Designing a minibinder against a Planococcus MEDS domain-containing protein

A tyrosine on a strand of the MEDS domain-containing protein from Planococcus marks our site, which also takes in a helix near the start of the chain and a charged loop near its end. The binder is a helical protein of 92 residues. All structures and binding changes here are a model's predictions, not experimental observations.

Target sequence: MNQKMSDFTESLRVLDYAHILYLSEQADLYIENAVTYILNGIRNGDRVLFVENPRIYPQIHKKLQQLLSAEELGLIHYVNNFDFYWRKGNFHPDAILEYFESILGAFAADGRQCRTWGHIEWASQQDIDHKIIEYETEVDRSMPQRKSISVCAYDAPRVSDSLRERLMLCHGYLMEDSSVSAISFLDERKARN

Starting binder: MTTEEYKKLLREYIEIAKNDKEITIKGLEKMLLEIQFNYLSLRSEYRKLKEENGGEGAEEVKEMKKGLKEGKKILEEAKKIIKERIKELKKQ

Predicted complex (target, then binder):
Amino acid sequence: MNQKMSDFTESLRVLDYAHILYLSEQADLYIENAVTYILNGIRNGDRVLFVENPRIYPQIHKKLQQLLSAEELGLIHYVNNFDFYWRKGNFHPDAILEYFESILGAFAADGRQCRTWGHIEWASQQDIDHKIIEYETEVDRSMPQRKSISVCAYDAPRVSDSLRERLMLCHGYLMEDSSVSAISFLDERKARN
Amino acid sequence: MTTEEYKKLLREYIEIAKNDKEITIKGLEKMLLEIQFNYLSLRSEYRKLKEENGGEGAEEVKEMKKGLKEGKKILEEAKKIIKERIKELKKQ
């Protein structure tokens, strides 16, 4: 059990909002971290938007079925990550954001807070870094107003060093398989110059 | 991060929030997130240290408790100052 991850997910209960970059390398740790995050959201009384690959989803769902009642499972809204991120046959930030907002609006109707776990997918699209950053920057900008908590998960091997650096500029926290840290304002300021 | 390093960081961020004419709302919001996360992390480290020493009797545990209480007071001051600067910038 990763105690630092458990401590972090508990700390999310007192944060107004959080935009979390997760660079994942190991599938078994990814699944454990997703389960821990979702459980924490459900135990806090939140609804959870779970945007995930359909090959991985059954493994996480099976673990959640062992830990949650049917009523609690009903608070989790699953979306296939290709349907979420690839809506118009490409990675289109405005279309993704519009869909994201529509789902959050529907959640707000029952008065519960929402947490999001999004496994980012751009399929085989080339020259995509600027669109990924456009998307993530707008998500980050809107976080304080929405008072939302989101994990944006990436398969680390698919993320170049350049993309990683740019992603860190639009998130508040860096999560890895066995660690989490706040991205430092001073370190970020140095990197921008 | 020690509690002394944390207090130093807080004082630096207070100075920036008061006096940096080029600071942005986004930068101030990142400062708020960082300092709040660091406090929670230090609280977790304190609890672990206390458990490992069987309570609050050890000198190391007492010293960290003192530093954490001092840090909390500065944290609340920093949050207030940073939030006021955000309000000022939004009026422009």
């Amino acid at each position: 059990m990763n105690q630092k991850m458990s401590d972090f997910t508990e700390s999310l209960r007192v944060l107004d909002y959080a935009h979390i970059l997760y660079l994942s390398e190991q599938a078994d740790l990814y699944i454990e971290n997703a389960v821990t995050y979702i459980l924490n959201g459900i135990r806090n009384g939140d609804r959870v938007l779970f945007v995930e690959n359909p090959r991985i989803y059954p493994q996480i769902h099976k673990k959640l079925q062992q830990l949650l009642s049917a009523e609690e499972l009903g608070l989790i809204h699953y979306v296939n990550n290709f349907d979420f991120y690839w809506r118009k046959g490409n990675f289109h930030p405005d279309a993704i954001l519009e869909y994201f907002e529509s789902i959050l609006g529907a959640f707000a109707a029952d008065g519960r807070q929402c947490r999001t776990w999004g496994h980012i997918e751009w399929a085989s699209q080339q020259d995509i870094d600027h669109k990924i950053i456009e998307y993530e920057t707008e998500v980050d900008r809107s976080m304080p107003q929405r008072k939302s908590i989101s994990v944006c998960a990436y398969d680390a091997p698919r993320v170049s060093d350049s993309l990683r650096e740019r992603l860190m500029l639009c998130h508040g926290y860096l999560m890895e398989d066995s660690s989490v840290s706040a991205i430092s304002f001073l370190d970020e300021r140095k990197a921008r110059n | 991060m020690t509690t002394e390093e944390y207090k130093k960081l807080l004082r630096e961020y207070i100075e920036i929030a008061k006096n940096d004419k080029e600071i942005t709302i986004k930068g101030l919001e990142k400062m708020l997130l960082e300092i709040q996360f660091n406090y929670l992390s230090l609280r977790s480290e304190y609890r672990k240290l206390k458990e490992e020493n069987g309570g609050e009797g050890a000198e190391e545990v007492k010293e960290m408790k003192k530093g954490l209480k001092e840090g909390k007071k500065i944290l609340e001051e920093a949050k207030k100052i940073i939030k006021e600067r955000i309000k000022e910038l939004k009026k422009q």

Every mutation is in the binder, and each mutant is compared with its parent, the best design so far.

1. What does Glu12→Asp/Phe37→Leu do to the starting design? It is predicted to destabilize the complex severely. Glu12, on helix 1, only grazes the target, whereas Phe37, on helix 2, rests against target Phe8, Tyr173, Val180, Ser181 and Ala182. The mutant cannot be placed reliably, but leucine may be too small to cover that largely nonpolar patch.

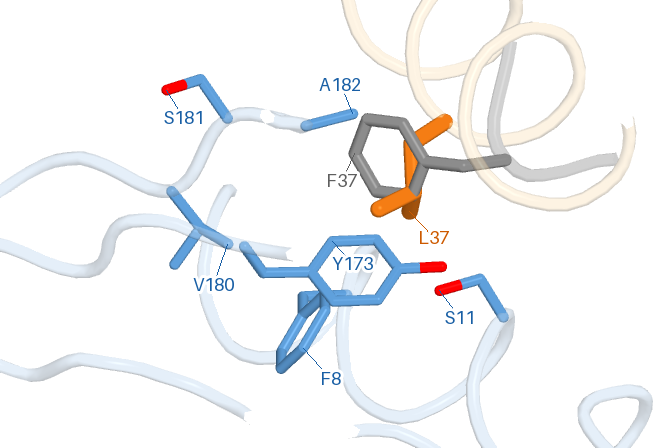
Phe37→Leu near target Phe8, Tyr173 and Val180, with the old side chain gray, the new one orange and target residues blue. In every panel, a dashed line is a polar contact in that particular model; the description keeps to bonds found in a majority of the models.

2. And if the pair is Lys30→Gln/Phe37→Leu? This is predicted to be highly deleterious, with no dependable pose. Glutamine lacks the charge with which Lys30, on helix 2, forms a salt bridge to target Glu188. Both mutants so far share Leu37, which casts suspicion on it without isolating it.

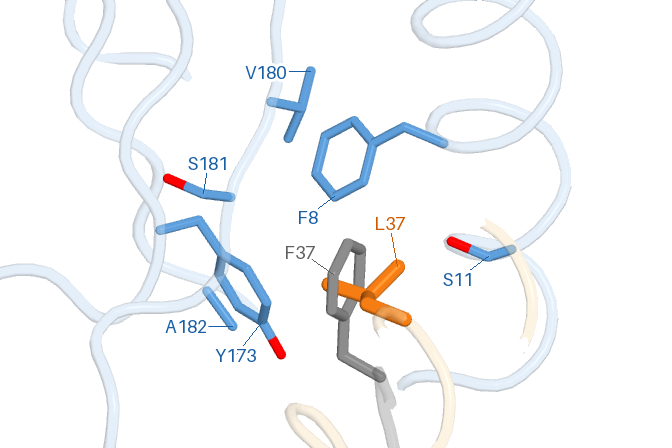
Phe37→Leu beside target Phe8, Val180 and Ala182.

3. How does Leu33→Phe/Gln36→Val, on helix 2, fare? It is predicted to stabilize the complex and becomes the parent. Leu33 lies against target Tyr17, whereas Phe33 reaches Phe8, Ser11, Leu12, Leu15 and Tyr173. Val36 meets target Ser11 and Val14, where glutamine had no lasting partner. Together they probably bury more nonpolar surface, outweighing the loss of binder Lys26's salt bridge to target Asp140.

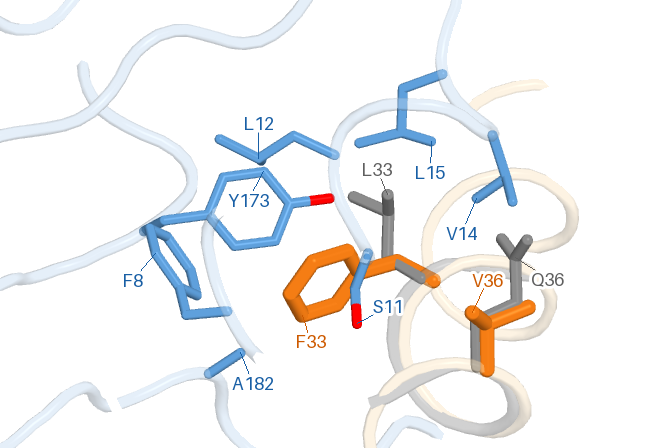
Leu33→Phe/Gln36→Val with target Phe8, Leu12, Val14, Leu15 and Tyr173, the old binder overlaid on the new pose.

4. What about Lys30→Glu/Leu40→Phe, on the same helix? The prediction is that it is very damaging, and the model finds no convincing pose. In the parent, Lys30 pairs with target Glu188 and hydrogen-bonds to the backbone of Ile183, while Leu40 lies against target Asp7 and Glu10. Glutamate could repel Glu188, and a bulky ring may fit poorly beside those acids.

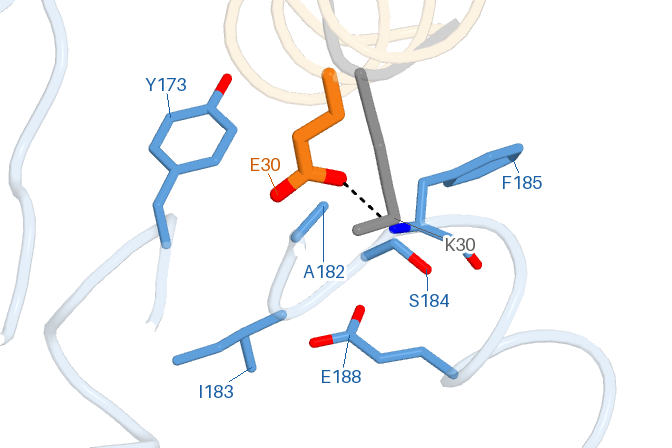
Lys30→Glu near target Ile183, Phe185 and Glu188.

5. Where does Asp20→Met/Glu34→Leu/Leu40→Asn take us? It ranks better, so all three are carried forward. The pose shifts, and Asn40 hydrogen-bonds to target Ser11 while staying against Asp7, plausibly suiting this polar spot better than leucine. Met20, in the loop, trades a salt bridge to target Arg189 for contact with Arg192. Leu34 rests on target Phe185, whose backbone the glutamate had hydrogen-bonded. No one mutation can claim the gain.

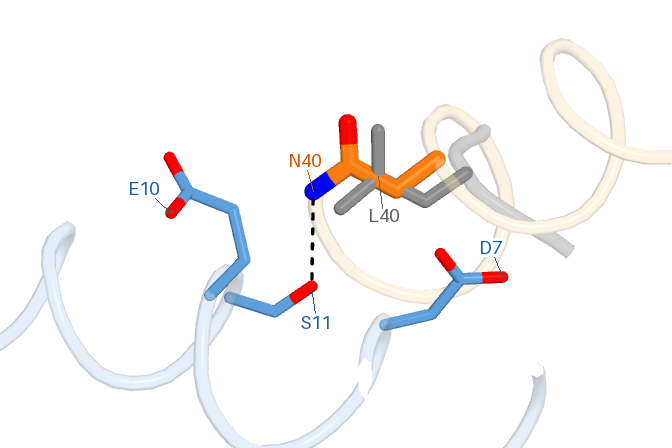
Leu40→Asn beside target Asp7, Glu10 and Ser11.

6. What follows from Tyr13→Trp/Phe37→Asn/Ser44→Tyr? The mutant ranks far worse, and its placement is uncertain. Tyr13, on helix 1, hardly reaches the target, but Phe37 now covers target Asp7, Phe8, Ser11 and Val180, and Ser44, farther along helix 2, hydrogen-bonds to target Gln3 and Asp7. Asparagine offers little nonpolar surface, and tyrosine probably cannot put its hydroxyl where serine's sits.

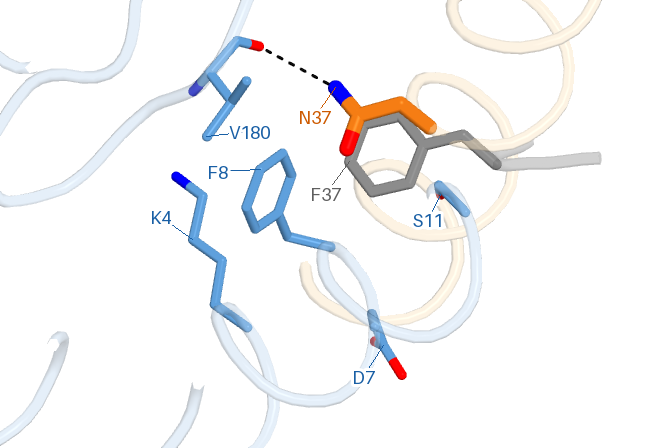
Phe37→Asn with target Asp7, Phe8, Ser11 and Val180.

7. Suppose we try Lys30→Tyr/Phe33→Met? That is predicted to be very harmful, and no trustworthy pose emerges. Tyrosine may not reproduce the hydrogen bond from Lys30 to the backbone of target Ile183. Methionine is nonpolar but flexible, and perhaps fills the space by target Phe8 and Tyr173 less well than a flat ring.

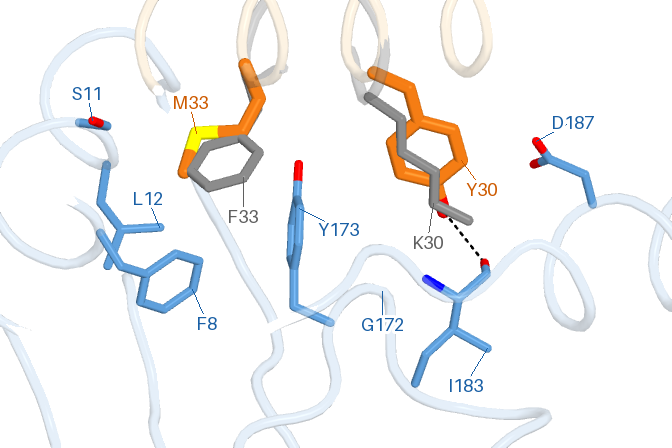
Phe33→Met/Lys30→Tyr near target Phe8, Leu12, Tyr173 and Ile183.

8. What is the effect of Glu12→Arg/Glu29→Leu/Phe37→Tyr? It is predicted to destabilize the complex greatly. Arg12 gains a salt bridge to target Glu188, and Tyr37 keeps the phenylalanine's neighbors. Leu29, on helix 2, touches target Leu15 and Tyr17 but loses the glutamate's hydrogen bond to Tyr17. That loss or a buried hydroxyl at 37 may cost something, though the contacts hardly explain so large a drop.

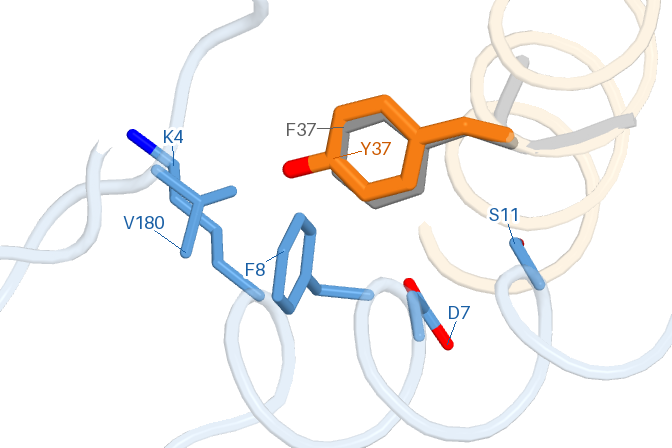
Phe37→Tyr among target Asp7, Phe8, Ser11 and Val180.

9. How does Ile16→Phe/Lys30→Asp compare with the parent? It ranks much worse. On helix 1, Ile16 touches target Arg192, but Phe16 finds no regular partner. Asp30 hydrogen-bonds to target Ser184 in place of the lysine's contacts with Gly172 and the Ile183 backbone. A short acid presumably cannot substitute for a long amine that donates hydrogen bonds.

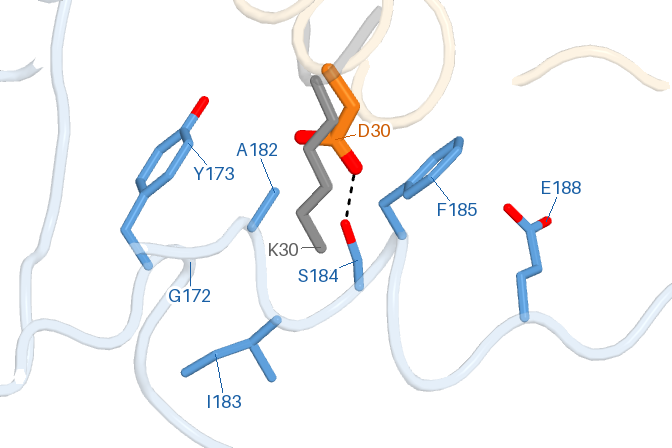
Lys30→Asp near target Gly172, Ile183, Ser184 and Glu188.

10. What happens with Phe33→Met/Phe37→Asp? The pair is predicted to be strongly deleterious, leaving the binder without a credible pose. Both rings that meet target Phe8 are gone, and Asp37 would probably bring a negative charge against nonpolar side chains and close to target Asp7.

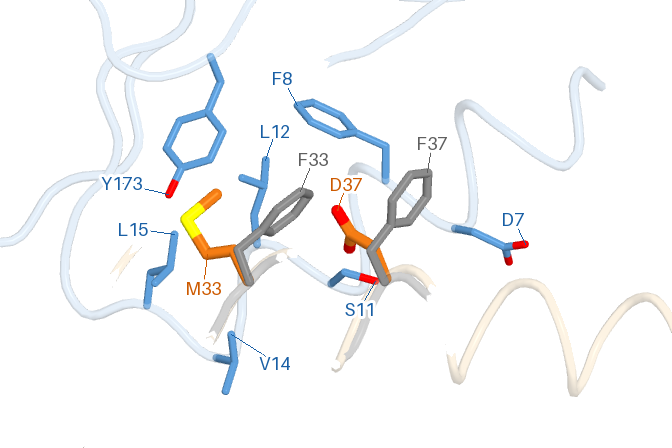
Phe33→Met/Phe37→Asp with target Asp7, Phe8, Leu12 and Tyr173, the mutant overlaid on the earlier design's pose.

11. And Leu34→Glu/Met64→Leu? This is predicted to be beneficial, giving a new parent. The restored Glu34 gives up leucine's contact with target Phe185, and position 64, on helix 3, has no consistent target contact before or after. The new contacts arise in the binder's loop: Glu22 and Thr24 hydrogen-bond to the backbone of target Ala191 and Glu188, respectively, and Ile23 leans on Arg189. Any benefit therefore seems indirect.

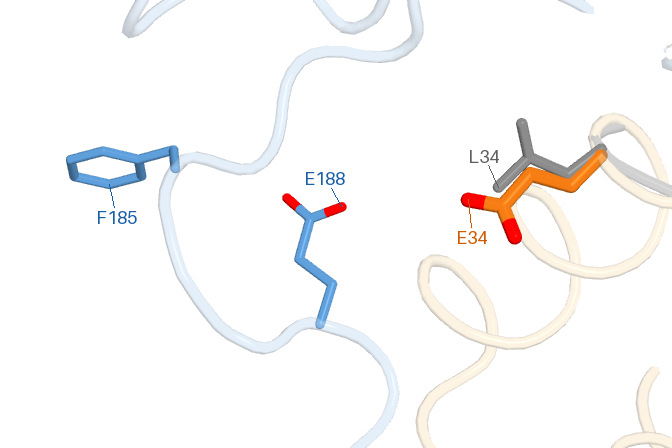
Leu34→Glu near target Phe185 and Glu188.

12. What comes of Tyr13→Glu/Met20→Asp? It is predicted to be advantageous, and both mutations are kept. Tyr13 only brushes target Arg189, whereas Glu13 forms a salt bridge with it. Asp20 stays against target Lys190, as methionine did, and adds a hydrogen bond to its backbone. Binder Thr24 gains a backbone-to-backbone bond with target Glu188, while Glu22 loses its own with Ala191. Acids appear to suit this basic stretch.

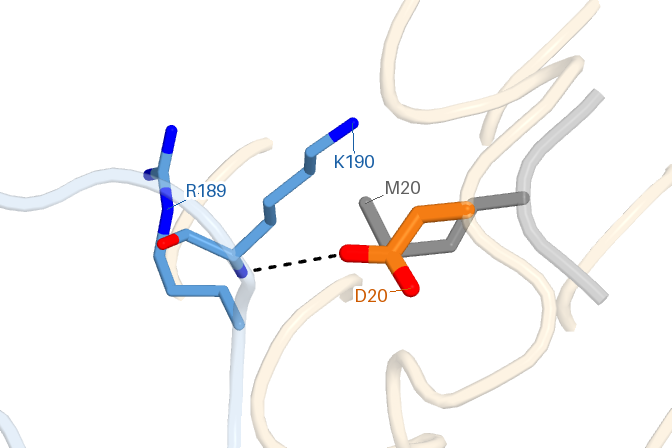
Met20→Asp beside target Arg189 and Lys190.

13. How does the complex respond to Asn40→Glu/Ser41→Glu on helix 2? The pair is predicted to destabilize it sharply. Glu41 makes a salt bridge to target Lys4, but Glu40 loses the hydrogen bond to target Ser11 and sits close to the like charge of Asp7. Several contacts between the two proteins' loops also disappear. Repulsion and these losses likely outweigh the new bridge.

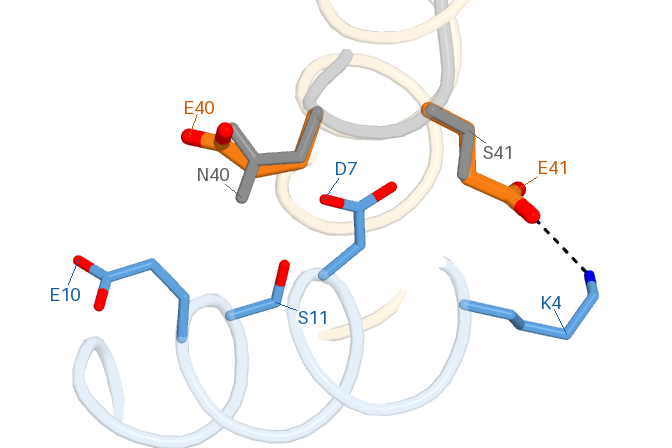
Asn40→Glu/Ser41→Glu with target Lys4, Asp7, Glu10 and Ser11.

14. What should we expect of Gly27→Lys/Phe37→Tyr? It is predicted to be harmful. Gly27, on helix 2, just reaches target Glu188, yet lysine forms no stable contact there. Tyr37 keeps the ring's partners, but binder Glu13, Asp20 and Ile23 lose interactions with target Arg189 and Lys190. The larger residue at 27 may disturb that loop, although the hydroxyl at 37 could also contribute.

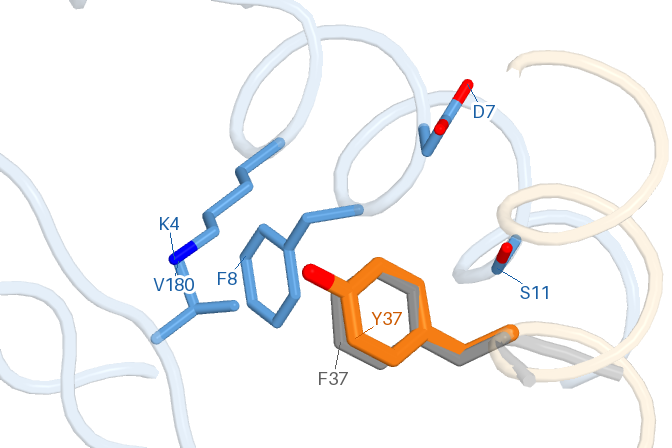
Phe37→Tyr next to target Asp7, Phe8, Ser11 and Val180.

15. What does Ile16→Ala/Gly27→Lys/Phe33→Met bring? It ranks far below the parent, with its pose unresolved. Ile16 and Gly27 lie at the fringe of the interface, whereas Phe33 is nested among target Phe8, Leu12, Leu15 and Tyr173. Losing that ring is the likeliest cause, since every mutant with Met33 fares badly, though always alongside other mutations.

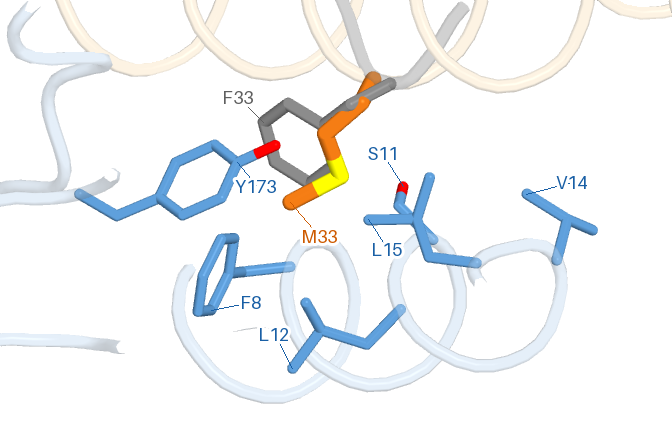
Phe33→Met among target Phe8, Leu12, Leu15 and Tyr173.

16. Where does Glu13→Phe/Phe37→Tyr/Asn38→Asp stand? It is predicted to be deleterious. Phe13 settles against target Phe185 and Leu186, giving up the salt bridge to Arg189, and binder Asp20 and Thr24 lose backbone hydrogen bonds to target Lys190 and Glu188. Tyr37 retains the same neighbors, and neither residue at 38 holds a target contact. The added nonpolar packing apparently does not repay the polar losses.

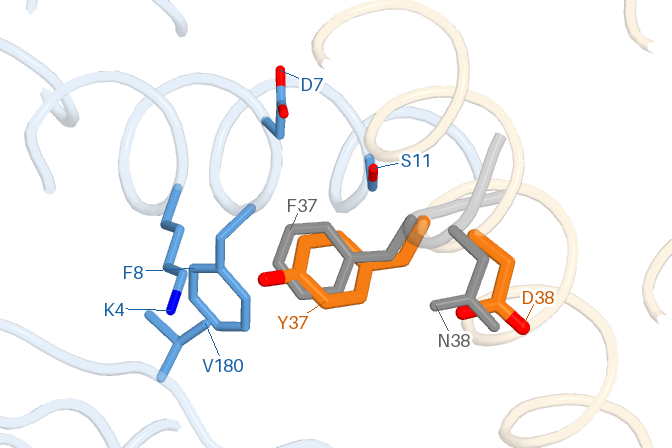
Phe37→Tyr/Asn38→Asp near target Lys4, Asp7, Phe8 and Val180.

The best design overall is mutant 12, which ranks far better than the start and has a confidently predicted interface. Its net changes are Tyr13→Glu/Leu33→Phe/Gln36→Val/Leu40→Asn/Met64→Leu.

Final binder: MTTEEYKKLLREEIEIAKNDKEITIKGLEKMLFEIVFNYNSLRSEYRKLKEENGGEGAEEVKELKKGLKEGKKILEEAKKIIKERIKELKKQ

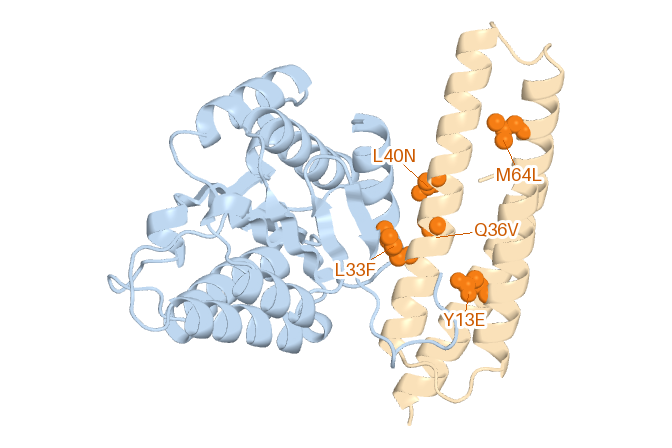
The whole final complex, with the target pale blue, the binder pale orange and side chains that differ from the start as orange spheres.

So what does this target want? Bearing in mind that no mutation is tested alone, the predictions favor a nonpolar center on binder helix 2: Phe33 against target Phe8, Leu12, Leu15 and Tyr173, Phe37 against Phe8 and Val180, and a compact Val36 by Val14.

Around that center they favor matched polar groups. Binder Lys30 supplies a long, positive side chain for target Glu188 and the Ile183 backbone, while neutral Asn40 and small Ser44 hydrogen-bond to the target's helix. Acids at binder positions 13 and 20 engage target Arg189 and Lys190, and binder Thr24 bonds to the Glu188 backbone.

They argue against replacing either phenylalanine, even with tyrosine at 37, against removing the positive charge at 30, and against an acid at 40 beside target Asp7. A new salt bridge or nonpolar patch is not expected to help if these interactions are lost in exchange.